Sequence Changes in a Nanobody Directed at a Pseudomonadota Transposase

Target, a transposase from Pseudomonadota (possibly one domain of it): MPMDIDGLSFEELLELNQRVVARLKMLESMQAHLEMMRFHPGQRVSFAHQGGRLMGTVVKYNRKTVTVVTDNHQSWNVPPHLLSPVKDARPTQPQQPTSDKKQLR
Starting nanobody, 117 residues: EVQLVESGGGLVQTGGSLRLSCTASGSISSNQVMGWYRQVPGTQYELVAGINNSKMTLYEDSVKGRFTISRDNAKNTLYLQMNSLKPEDTGMYYCAGLGTPDDDPSWGQGTQVTVSS

Here is the predicted structure of the unmutated complex.
């Protein structure tokens, strides 16, 4: 819908600009909030880092990010739009250390 | 605290349809985002569809064109119309709501959807 702004007074333009900016910020916030639903705590995800991809698990929501604990046990705060779900979350070879239950002392 | 109650699940044949409902008790903020998640056996929870108060929607790719999310703010009710159901859609379906980005989602108890061959 085209709008003819050349016919507006200075005061009308100022009011229009304030309303447009406020509306855009509201819509961007609502879209970001909706996008956070793509990911939930416990979900397996991946994201790009230094030319590769890190794999991890979502552990919580933050204001503008989700917290992901990677498989190498590092914590990352990642914006939702940078995350990809891992739809076939096949386990890699299970080479986890299991020695902590064997250690007595 | 908002309590969410799902209904409308059941057993249906492939190609059939179901309509899920989720009614919220208590106050729901006008900023609330609501949606449906599912847990299909052998998989993690996944978002099926989401909707906000401006009627922006989000769908998982596997359900686009088959599922439609909607909300009736006057009734505090969220709907999921599921058409052209497939056995892969079998799972427990949960209603969820987010009031603010910082808060954990409120979740319902789930309603079972089973799609037979």
């Amino acid at each position: 819908m085209p709008m003819d702004i050349d016919g507006l007074s200075f005061e009308e333009l100022l009011e229009l600009n304030q309303r447009v900016v406020a509306r855009l910020k509201m819509l961007e916030s609502m879209q970001a909030h909706l996008e956070m639903m793509r990911f939930h705590p416990g979900q397996r995800v991946s994201f790009a880092h230094q030319g590769g991809r890190l794999m991890g698990t979502v552990v919580k929501y933050n204001r503008k990010t989700v917290t992901v604990v990677t498989d190498n046990h590092q914590s990352w705060n990642v914006p939702p739009h940078l995350l990809s779900p891992v739809k076939d979350a096949r386990p890699t070879q299970p080479q986890q250390p299991t020695s902590d239950k064997k250690q007595l002392r | 605290e908002v309590q969410l109650v799902e209904s409308g699940g059941g057993l249906v044949q492939t190609g059939g349809s179901l309509r899920l409902s989720c009614t919220a008790s208590g106050s729901i903020s006008s900023n609330q985002v609501m949606g449906w998640y599912r847990q299909v056996p052998g998989t993690q929870y996944e978002l099926v569809a989401g909707i906000n108060n401006s009627k922006m929607t989000l769908y998982e790719d596997s359900v686009k064109g088959r599922f439609t999310i909607s909300r009736d703010n006057a009734k505090n009710t969220l709907y999921l119309q599921m058409n052209s159901l497939k056995p892969e859609d079998t799972g427990m379906y949960y209603c969820a709501g987010l009031g603010t980005p910082d808060d954990d989602p409120s979740w319902g108890q789930g309603t079972q959807v089973t799609v037979s061959s």

Residues are numbered sequentially along each chain as shown, not by an antibody scheme. No nanobody described here has been made or tested: the structures are computed and the effects on binding are predictions.

The modelled site centres on target helices between Arg23 and Arg38, whose exposed side chains include Met26, Leu27, Met30, Leu34 and Met37. Around them lie His33, Glu35 and Arg38, the strand residues Gln43, Arg44 and Tyr61, and loops near His40 and from Val86 to Pro97. In the starting nanobody, Val33 of CDR1, Ser54, Met56 and Leu58 of CDR2, and Leu98, Pro101 and Pro105 of CDR3 meet this surface, with framework residues Tyr37, Gln44, Tyr45 and Leu47 beside them. Each variant below is compared with the parent sequence, meaning the best design up to that point.

1. The first variant combines Gly35Gln + Asn52Lys + Ser54Phe + Thr100Leu. In the parent sequence, CDR1 Gly35 only grazes target Met37, CDR2 Asn52 lies at the margin of Met30, Gln31 and Leu34, CDR2 Ser54 rests against Met30, and CDR3 Thr100 is just within reach of His33. The variant ranks lower, and the parent sequence is kept. The model gives no placement reliable enough to read new contacts from, so the loss cannot be assigned to any one of the four changes.

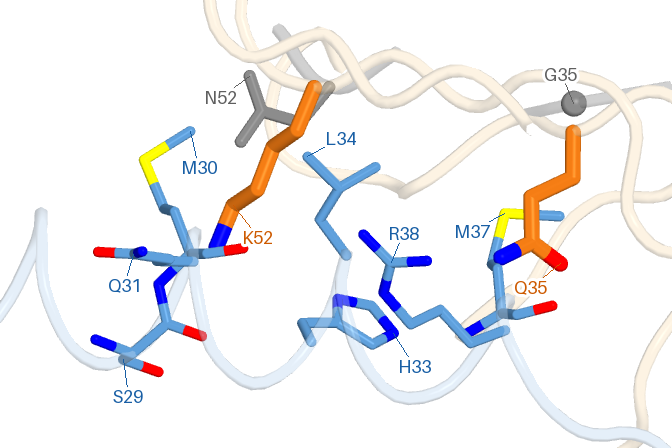
Asn52Lys and Gly35Gln near target Met30, Leu34 and Met37, with the variant laid onto the earlier design's pose; old side chains are gray, new ones orange and target residues blue. Throughout, dashed lines are the polar contacts of just the one model drawn; only those that persist from model to model count as bonds in the text.

2. Leu98Tyr alters a CDR3 residue that touches target His33 and Tyr61. The change is predicted to be harmless but no improvement, and Leu98 stays. Tyr98 keeps both contacts and adds Met37, while Leu58 of the nanobody loses Glu35. An aromatic ring probably suits this mixed patch about as well as an aliphatic chain does.

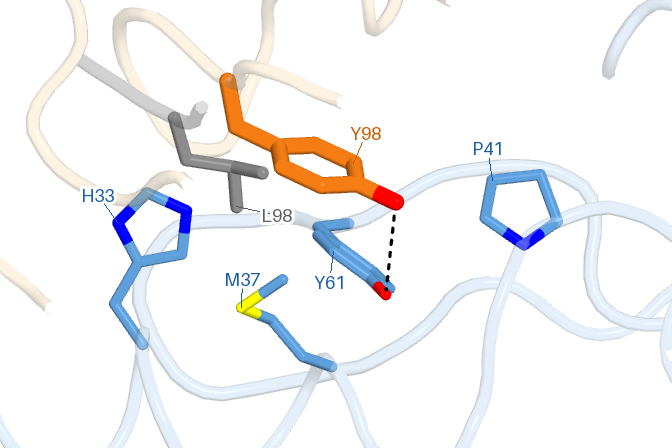
Leu98Tyr beside target His33, Met37 and Tyr61.

3. Pro105Leu lies near the end of CDR3, where the proline rests on target Tyr61. The modelled interface improves, and Leu105 enters the parent sequence. The leucine touches Pro41 as well as Tyr61. Elsewhere, framework Tyr45 gains Thr92 and Gln93, and framework Trp107 gains His40. A likely reason is that the larger nonpolar side chain covers more of this patch.

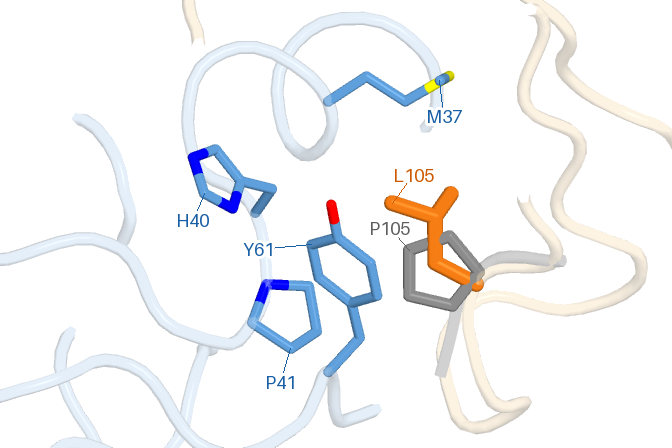
Pro105Leu near target Pro41 and Tyr61, with the old nanobody laid onto the new pose.

4. The next variant joins Gly35Lys + Leu98Pro + Thr100Ile + Asp103Ser. Gly35 and Thr100 make only marginal contact with target Met37 and His33 respectively, Leu98 sits against Tyr61, and CDR3 Asp103 skims Tyr61 and Arg105. The variant scores far below the parent sequence, which is retained. No dependable pose emerges, so the new contacts are unknown and the four changes cannot be separated.

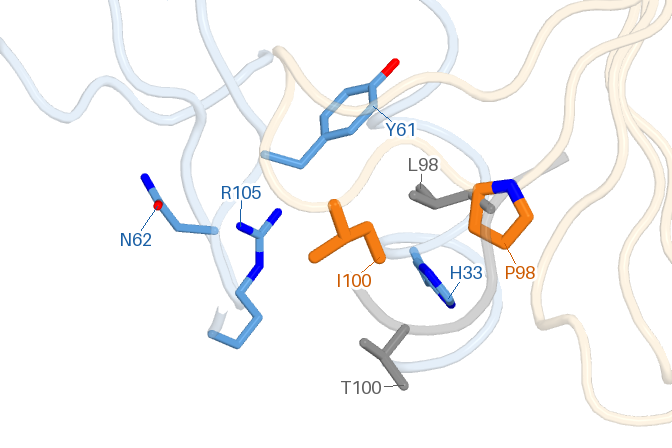
Thr100Ile and Leu98Pro near target His33, Tyr61 and Asn62, with the variant laid onto the earlier design's pose.

5. Gln32His + Val33Pro + Asp102Leu + Asp103Met changes two neighbours in CDR1 and two in CDR3. Gln32 touches target His33; Val33 touches His33, Leu34 and Met37; Asp102 touches Asn62; and Asp103 is only marginally in contact with Tyr61 and Arg105. The variant ranks higher, and all four changes are carried forward. Met103 now reaches His33, Met36, Tyr61 and Asn62, and Leu98 gains Met37. Against this, Pro33 keeps only Met37, His32 and Leu102 hold no steady contact, and Pro101 loses His33 and Arg63. The broad nonpolar contact of Met103 may contribute, but the changes were not tested apart.

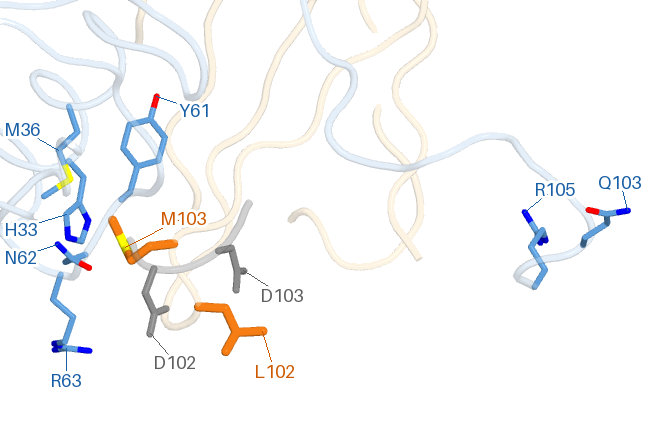
Asp103Met and Asp102Leu near target His33, Met36, Tyr61 and Asn62.

6. Gly50Pro + Leu58Phe + Ala96Leu + Leu105Ile spans CDR2 and CDR3. Gly50 and Ala96 are slight neighbours of target Leu34 and Met37, Leu58 covers Leu34, Glu35 and Arg38, and Leu105 meets His40 and Tyr61. The variant is predicted to be strongly harmful, and the parent sequence stands. Its pose is too uncertain to interpret, and none of the four changes can be singled out.

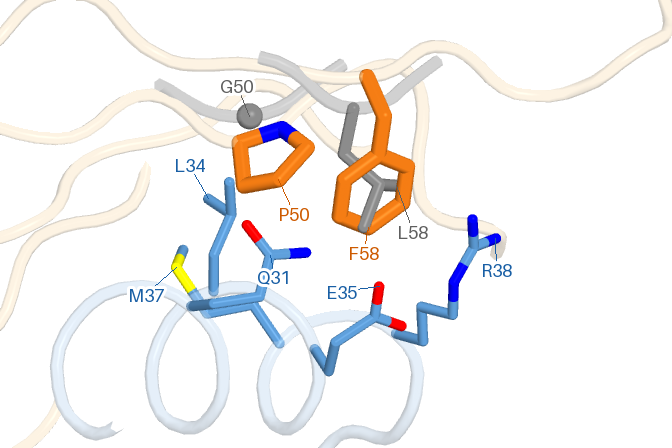
Leu58Phe and Gly50Pro near target Leu34, Glu35 and Arg38, with the variant laid onto the earlier design's pose.

7. Asn52Trp is a single change in CDR2, at a residue whose side chain hydrogen-bonds to the backbone of target Met30. The modelled interface improves, and Trp52 joins the parent sequence. The hydrogen bond gives way to contacts with Met26, Leu27 and Met30. Pro33 also gains Met30 and Met56 gains Leu34, though Met103 loses Met36. The large aromatic side chain probably suits this nonpolar stretch of helix better than a small polar one.

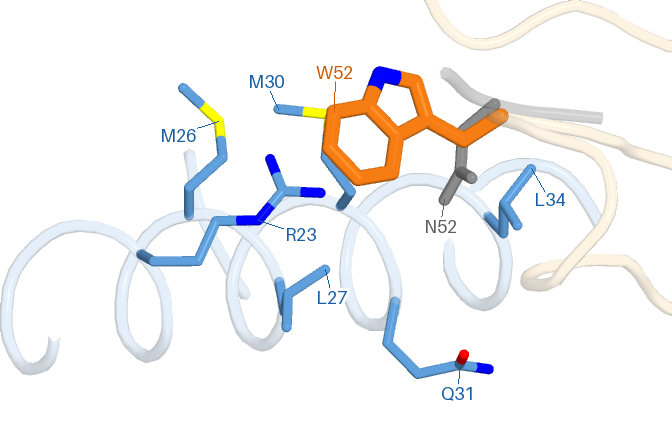
Asn52Trp near target Met26, Leu27 and Met30.

8. Met56Tyr changes a CDR2 residue that touches target Leu27, Met30, Gln31 and Leu34. The variant ranks lower, so Met56 is retained. Tyr56 keeps Leu27 and Met30 but gives up Gln31 and Leu34. Pro33 loses Met30, while Met103 recovers Met36. The stiffer aromatic side chain may be less able than methionine to touch all four residues.

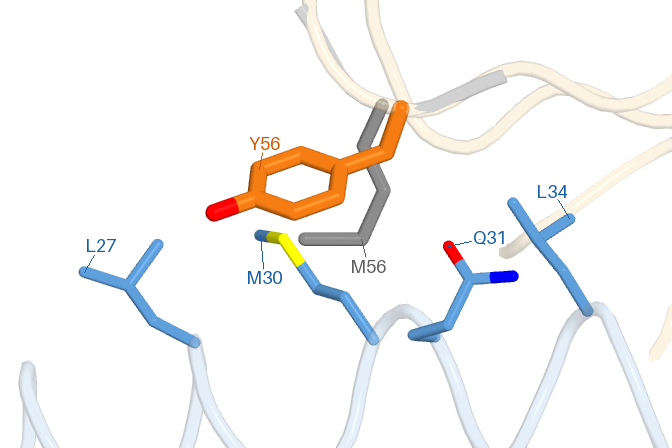
Met56Tyr near target Leu27, Met30, Gln31 and Leu34.

9. Leu58Ser concerns the CDR2 residue that lies against target Leu34, Glu35 and Arg38. The change is predicted to be harmful, and the parent sequence is unchanged. Ser58 retains only a faint contact with Leu34. Trp52 gains a hydrogen bond to the backbone of Met30 but loses Met26, and Met56 loses Leu34. A short polar side chain probably leaves too much of this surface uncovered.

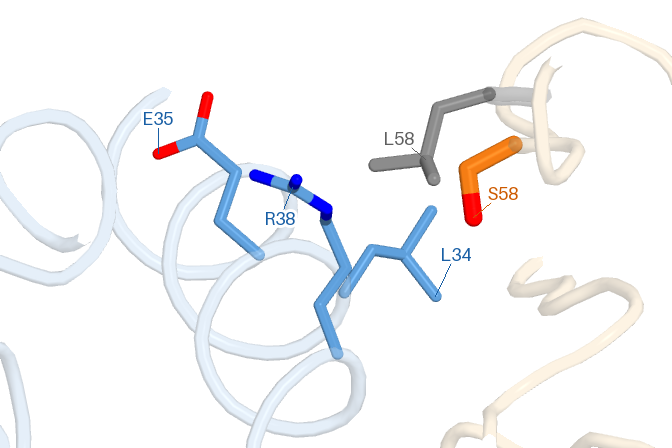
Leu58Ser near target Leu34, Glu35 and Arg38.

10. Ile51Ser replaces a CDR2 side chain that makes only slight contact with target Leu34. The variant scores below the parent sequence, which remains in place. Ser51 has the same slight contact. Around it, Pro33 exchanges Met30 for Met37, and Trp52 exchanges Met26 for His33. The contacts at position 51 do not explain the loss.

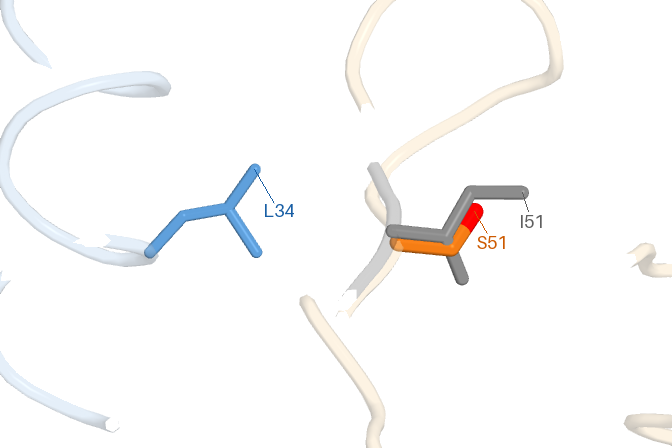
Ile51Ser near target Leu34.

11. Met34Trp + Gly35Asn + Asp104Gly + Ser106Trp pairs two CDR1 changes with two in CDR3. Met34 lies at the edge of target Leu34 and Met37, and Gly35 at the edge of Met37; Asp104 and Ser106 have no lasting target contact. The modelled interface deteriorates greatly, and nothing is carried forward. Without a trustworthy pose, neither new contacts nor a responsible change can be named.

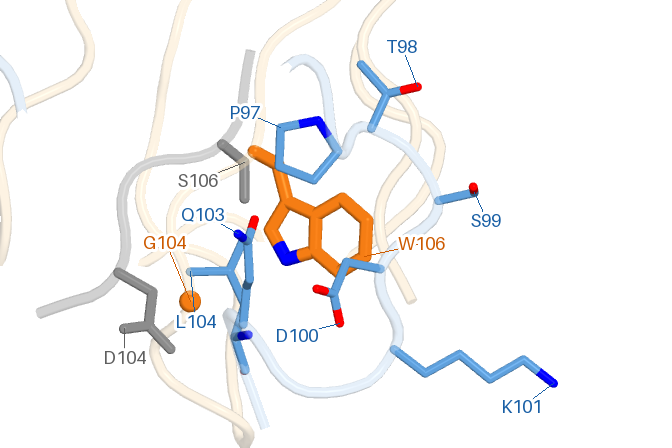
Asp104Gly and Ser106Trp near target Pro97, Lys101 and Leu104, with the variant laid onto the earlier design's pose.

12. Asp104Glu is a single change in CDR3, at a residue without steady target contact. It makes almost no difference to the ranking, and Asp104 is kept. Glu104 also lacks steady contact, and no other contact changes. Both side chains are acidic and differ by little in length, which fits the neutral prediction.

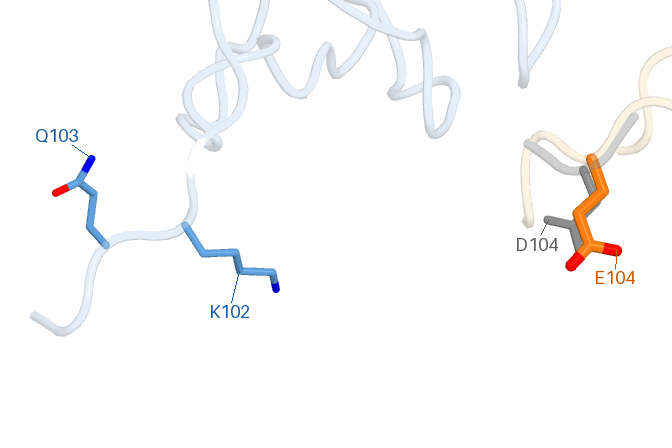
Asp104Glu near target Lys102 and Gln103.

13. Asn31Asp + Met34Phe + Ile51His + Leu105His touches all three CDRs. Asn31 is a marginal neighbour of target Met30, Met34 of Leu34 and Met37, and Ile51 of Leu34, whereas Leu105 makes firm contact with Tyr61. The variant ranks far lower, and the parent sequence holds. The model offers no secure placement, so the effect of each change stays hidden.

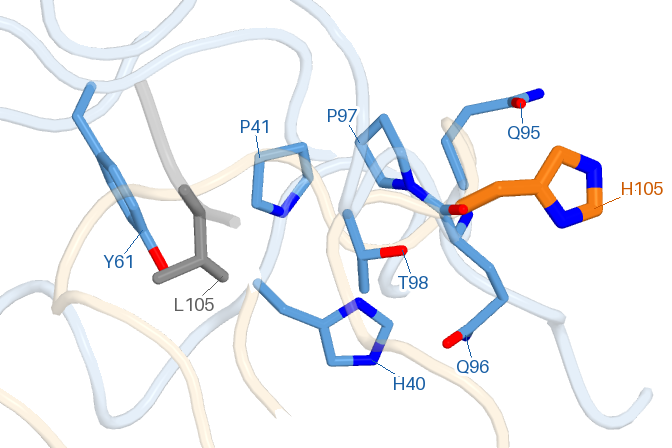
Leu105His near target His40, Pro41 and Tyr61, with the variant laid onto the earlier design's pose.

14. Gly35Leu + Ile51Thr + Trp52Ile + Met103Leu exchanges four residues at once. Gly35 and Ile51 have slight contacts with target Met37 and Leu34, Trp52 covers Met26, Leu27 and Met30, and Met103 meets His33, Tyr61 and Asn62. The variant is predicted to be harmful and is set aside. The pose shifts: Leu35 gains firm contact with Met37, and Ile52 touches Met30 and Leu34, but Leu103 keeps only His33, and framework Tyr37 and Leu47 both lose Met37. The smaller side chains at 52 and 103 may cover less surface, though the separate effects remain unknown.

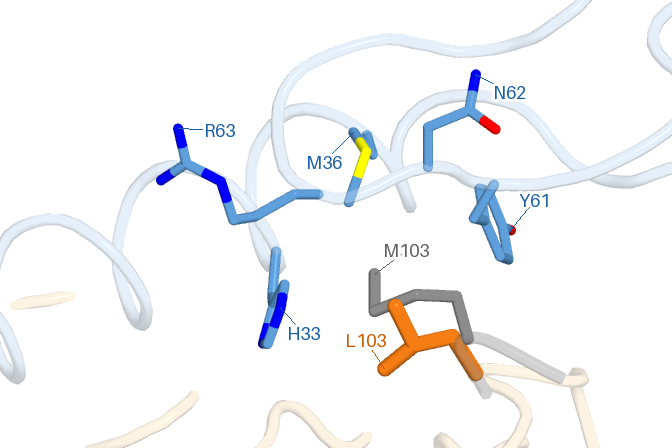
Met103Leu near target His33, Tyr61 and Asn62.

15. Met56Ile returns to the CDR2 residue that contacts target Leu27, Met30, Gln31 and Leu34. The variant scores below the parent sequence, and methionine stays. Ile56 keeps Met30 and Leu34 but not Leu27 or Gln31. Trp52 gains His33 and Leu34 while losing Met26, and Pro33 loses Met30. The shorter, branched side chain probably reaches less of the helix.

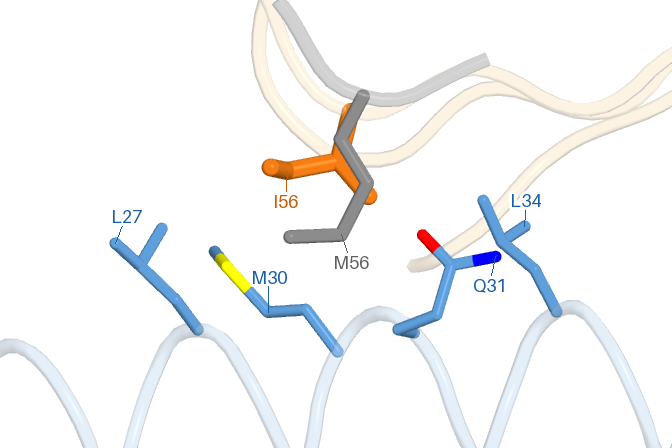
Met56Ile near target Leu27, Met30, Gln31 and Leu34.

16. Met34Phe, now on its own, alters a CDR1 residue with slight contact to target Leu34 and Met37. The modelled interface deteriorates greatly, and Met34 is kept. The pose shifts, and Phe34 has only a slight contact with Met37. Pro33 exchanges Met30 for Met37, Trp52 loses Met26 but gains a hydrogen bond to the backbone of Met30, and Met103 loses Asn62. These modest contact changes do not account for so large a drop.

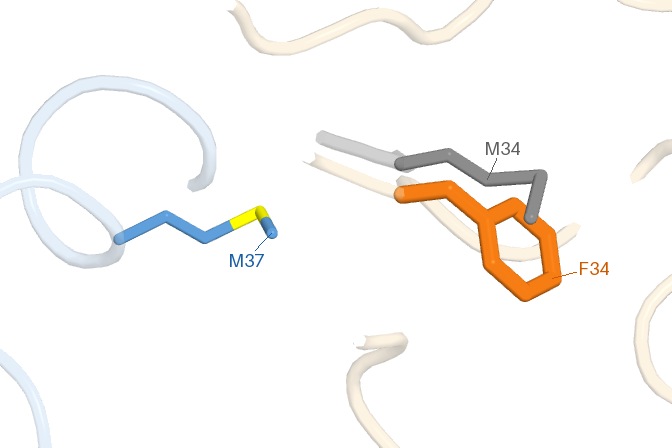
Met34Phe near target Met37.

17. Leu98Asn places a polar side chain at the CDR3 position that touches target His33, Met37 and Tyr61. The variant ranks lower, leaving the parent sequence as it was. Asn98 hydrogen-bonds to His33 but loses Met37 and Tyr61. The pose shifts as well, with Tyr37 losing Met37 and Trp52 losing Met26. One polar contact probably does not repay the lost nonpolar ones.

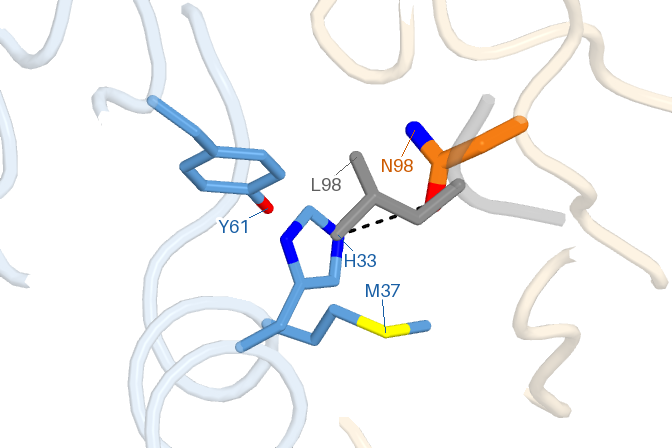
Leu98Asn near target His33, Met37 and Tyr61.

The best design overall is therefore the parent sequence after variant 7, which carries Gln32His, Val33Pro, Asn52Trp, Asp102Leu, Asp103Met and Pro105Leu. It ranks far above the starting nanobody, with moderate confidence in its modelled interface.

Final nanobody: EVQLVESGGGLVQTGGSLRLSCTASGSISSNHPMGWYRQVPGTQYELVAGIWNSKMTLYEDSVKGRFTISRDNAKNTLYLQMNSLKPEDTGMYYCAGLGTPLMDLSWGQGTQVTVSS

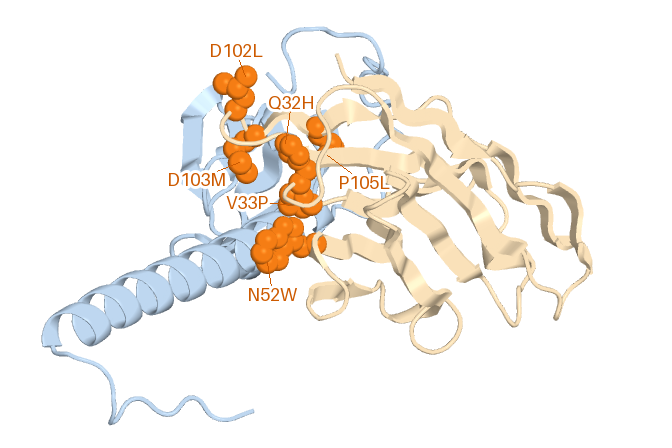
The whole final complex, with the target in pale blue, the nanobody in pale orange and the side chains that differ from the start as orange spheres.

What this target wants from a binder, so far as the predictions show, is broad nonpolar contact along the helix from Met26 to Arg38, extended towards Tyr61. In CDR2 they favor a large aromatic side chain at 52, a flexible methionine at 56 and leucine at 58; tyrosine or isoleucine at 56 and serine at 58 each rank lower alone. In CDR3 they favor a nonpolar or aromatic side chain at 98, where leucine and tyrosine are about equal and asparagine is worse, and leucine rather than proline at 105. Methionine at 103 looks useful for its contacts, but it arrived with three other changes, as did proline at 33.

Some positions with little target contact still matter. Met34 and Ile51 are best left alone, since phenylalanine at 34 is strongly unfavorable and serine at 51 is unfavorable. Every variant that replaces Gly35 ranks lower, but always alongside other changes, so caution there is only a suggestion. Position 104 tolerates either acidic residue. Framework Tyr37, Gln44, Tyr45, Leu47 and Trp107 also contribute contacts in the final model; none was varied, so keeping them is the prudent choice. Above all, the predictions advise against trading nonpolar cover at 58 or 98 for small polar side chains.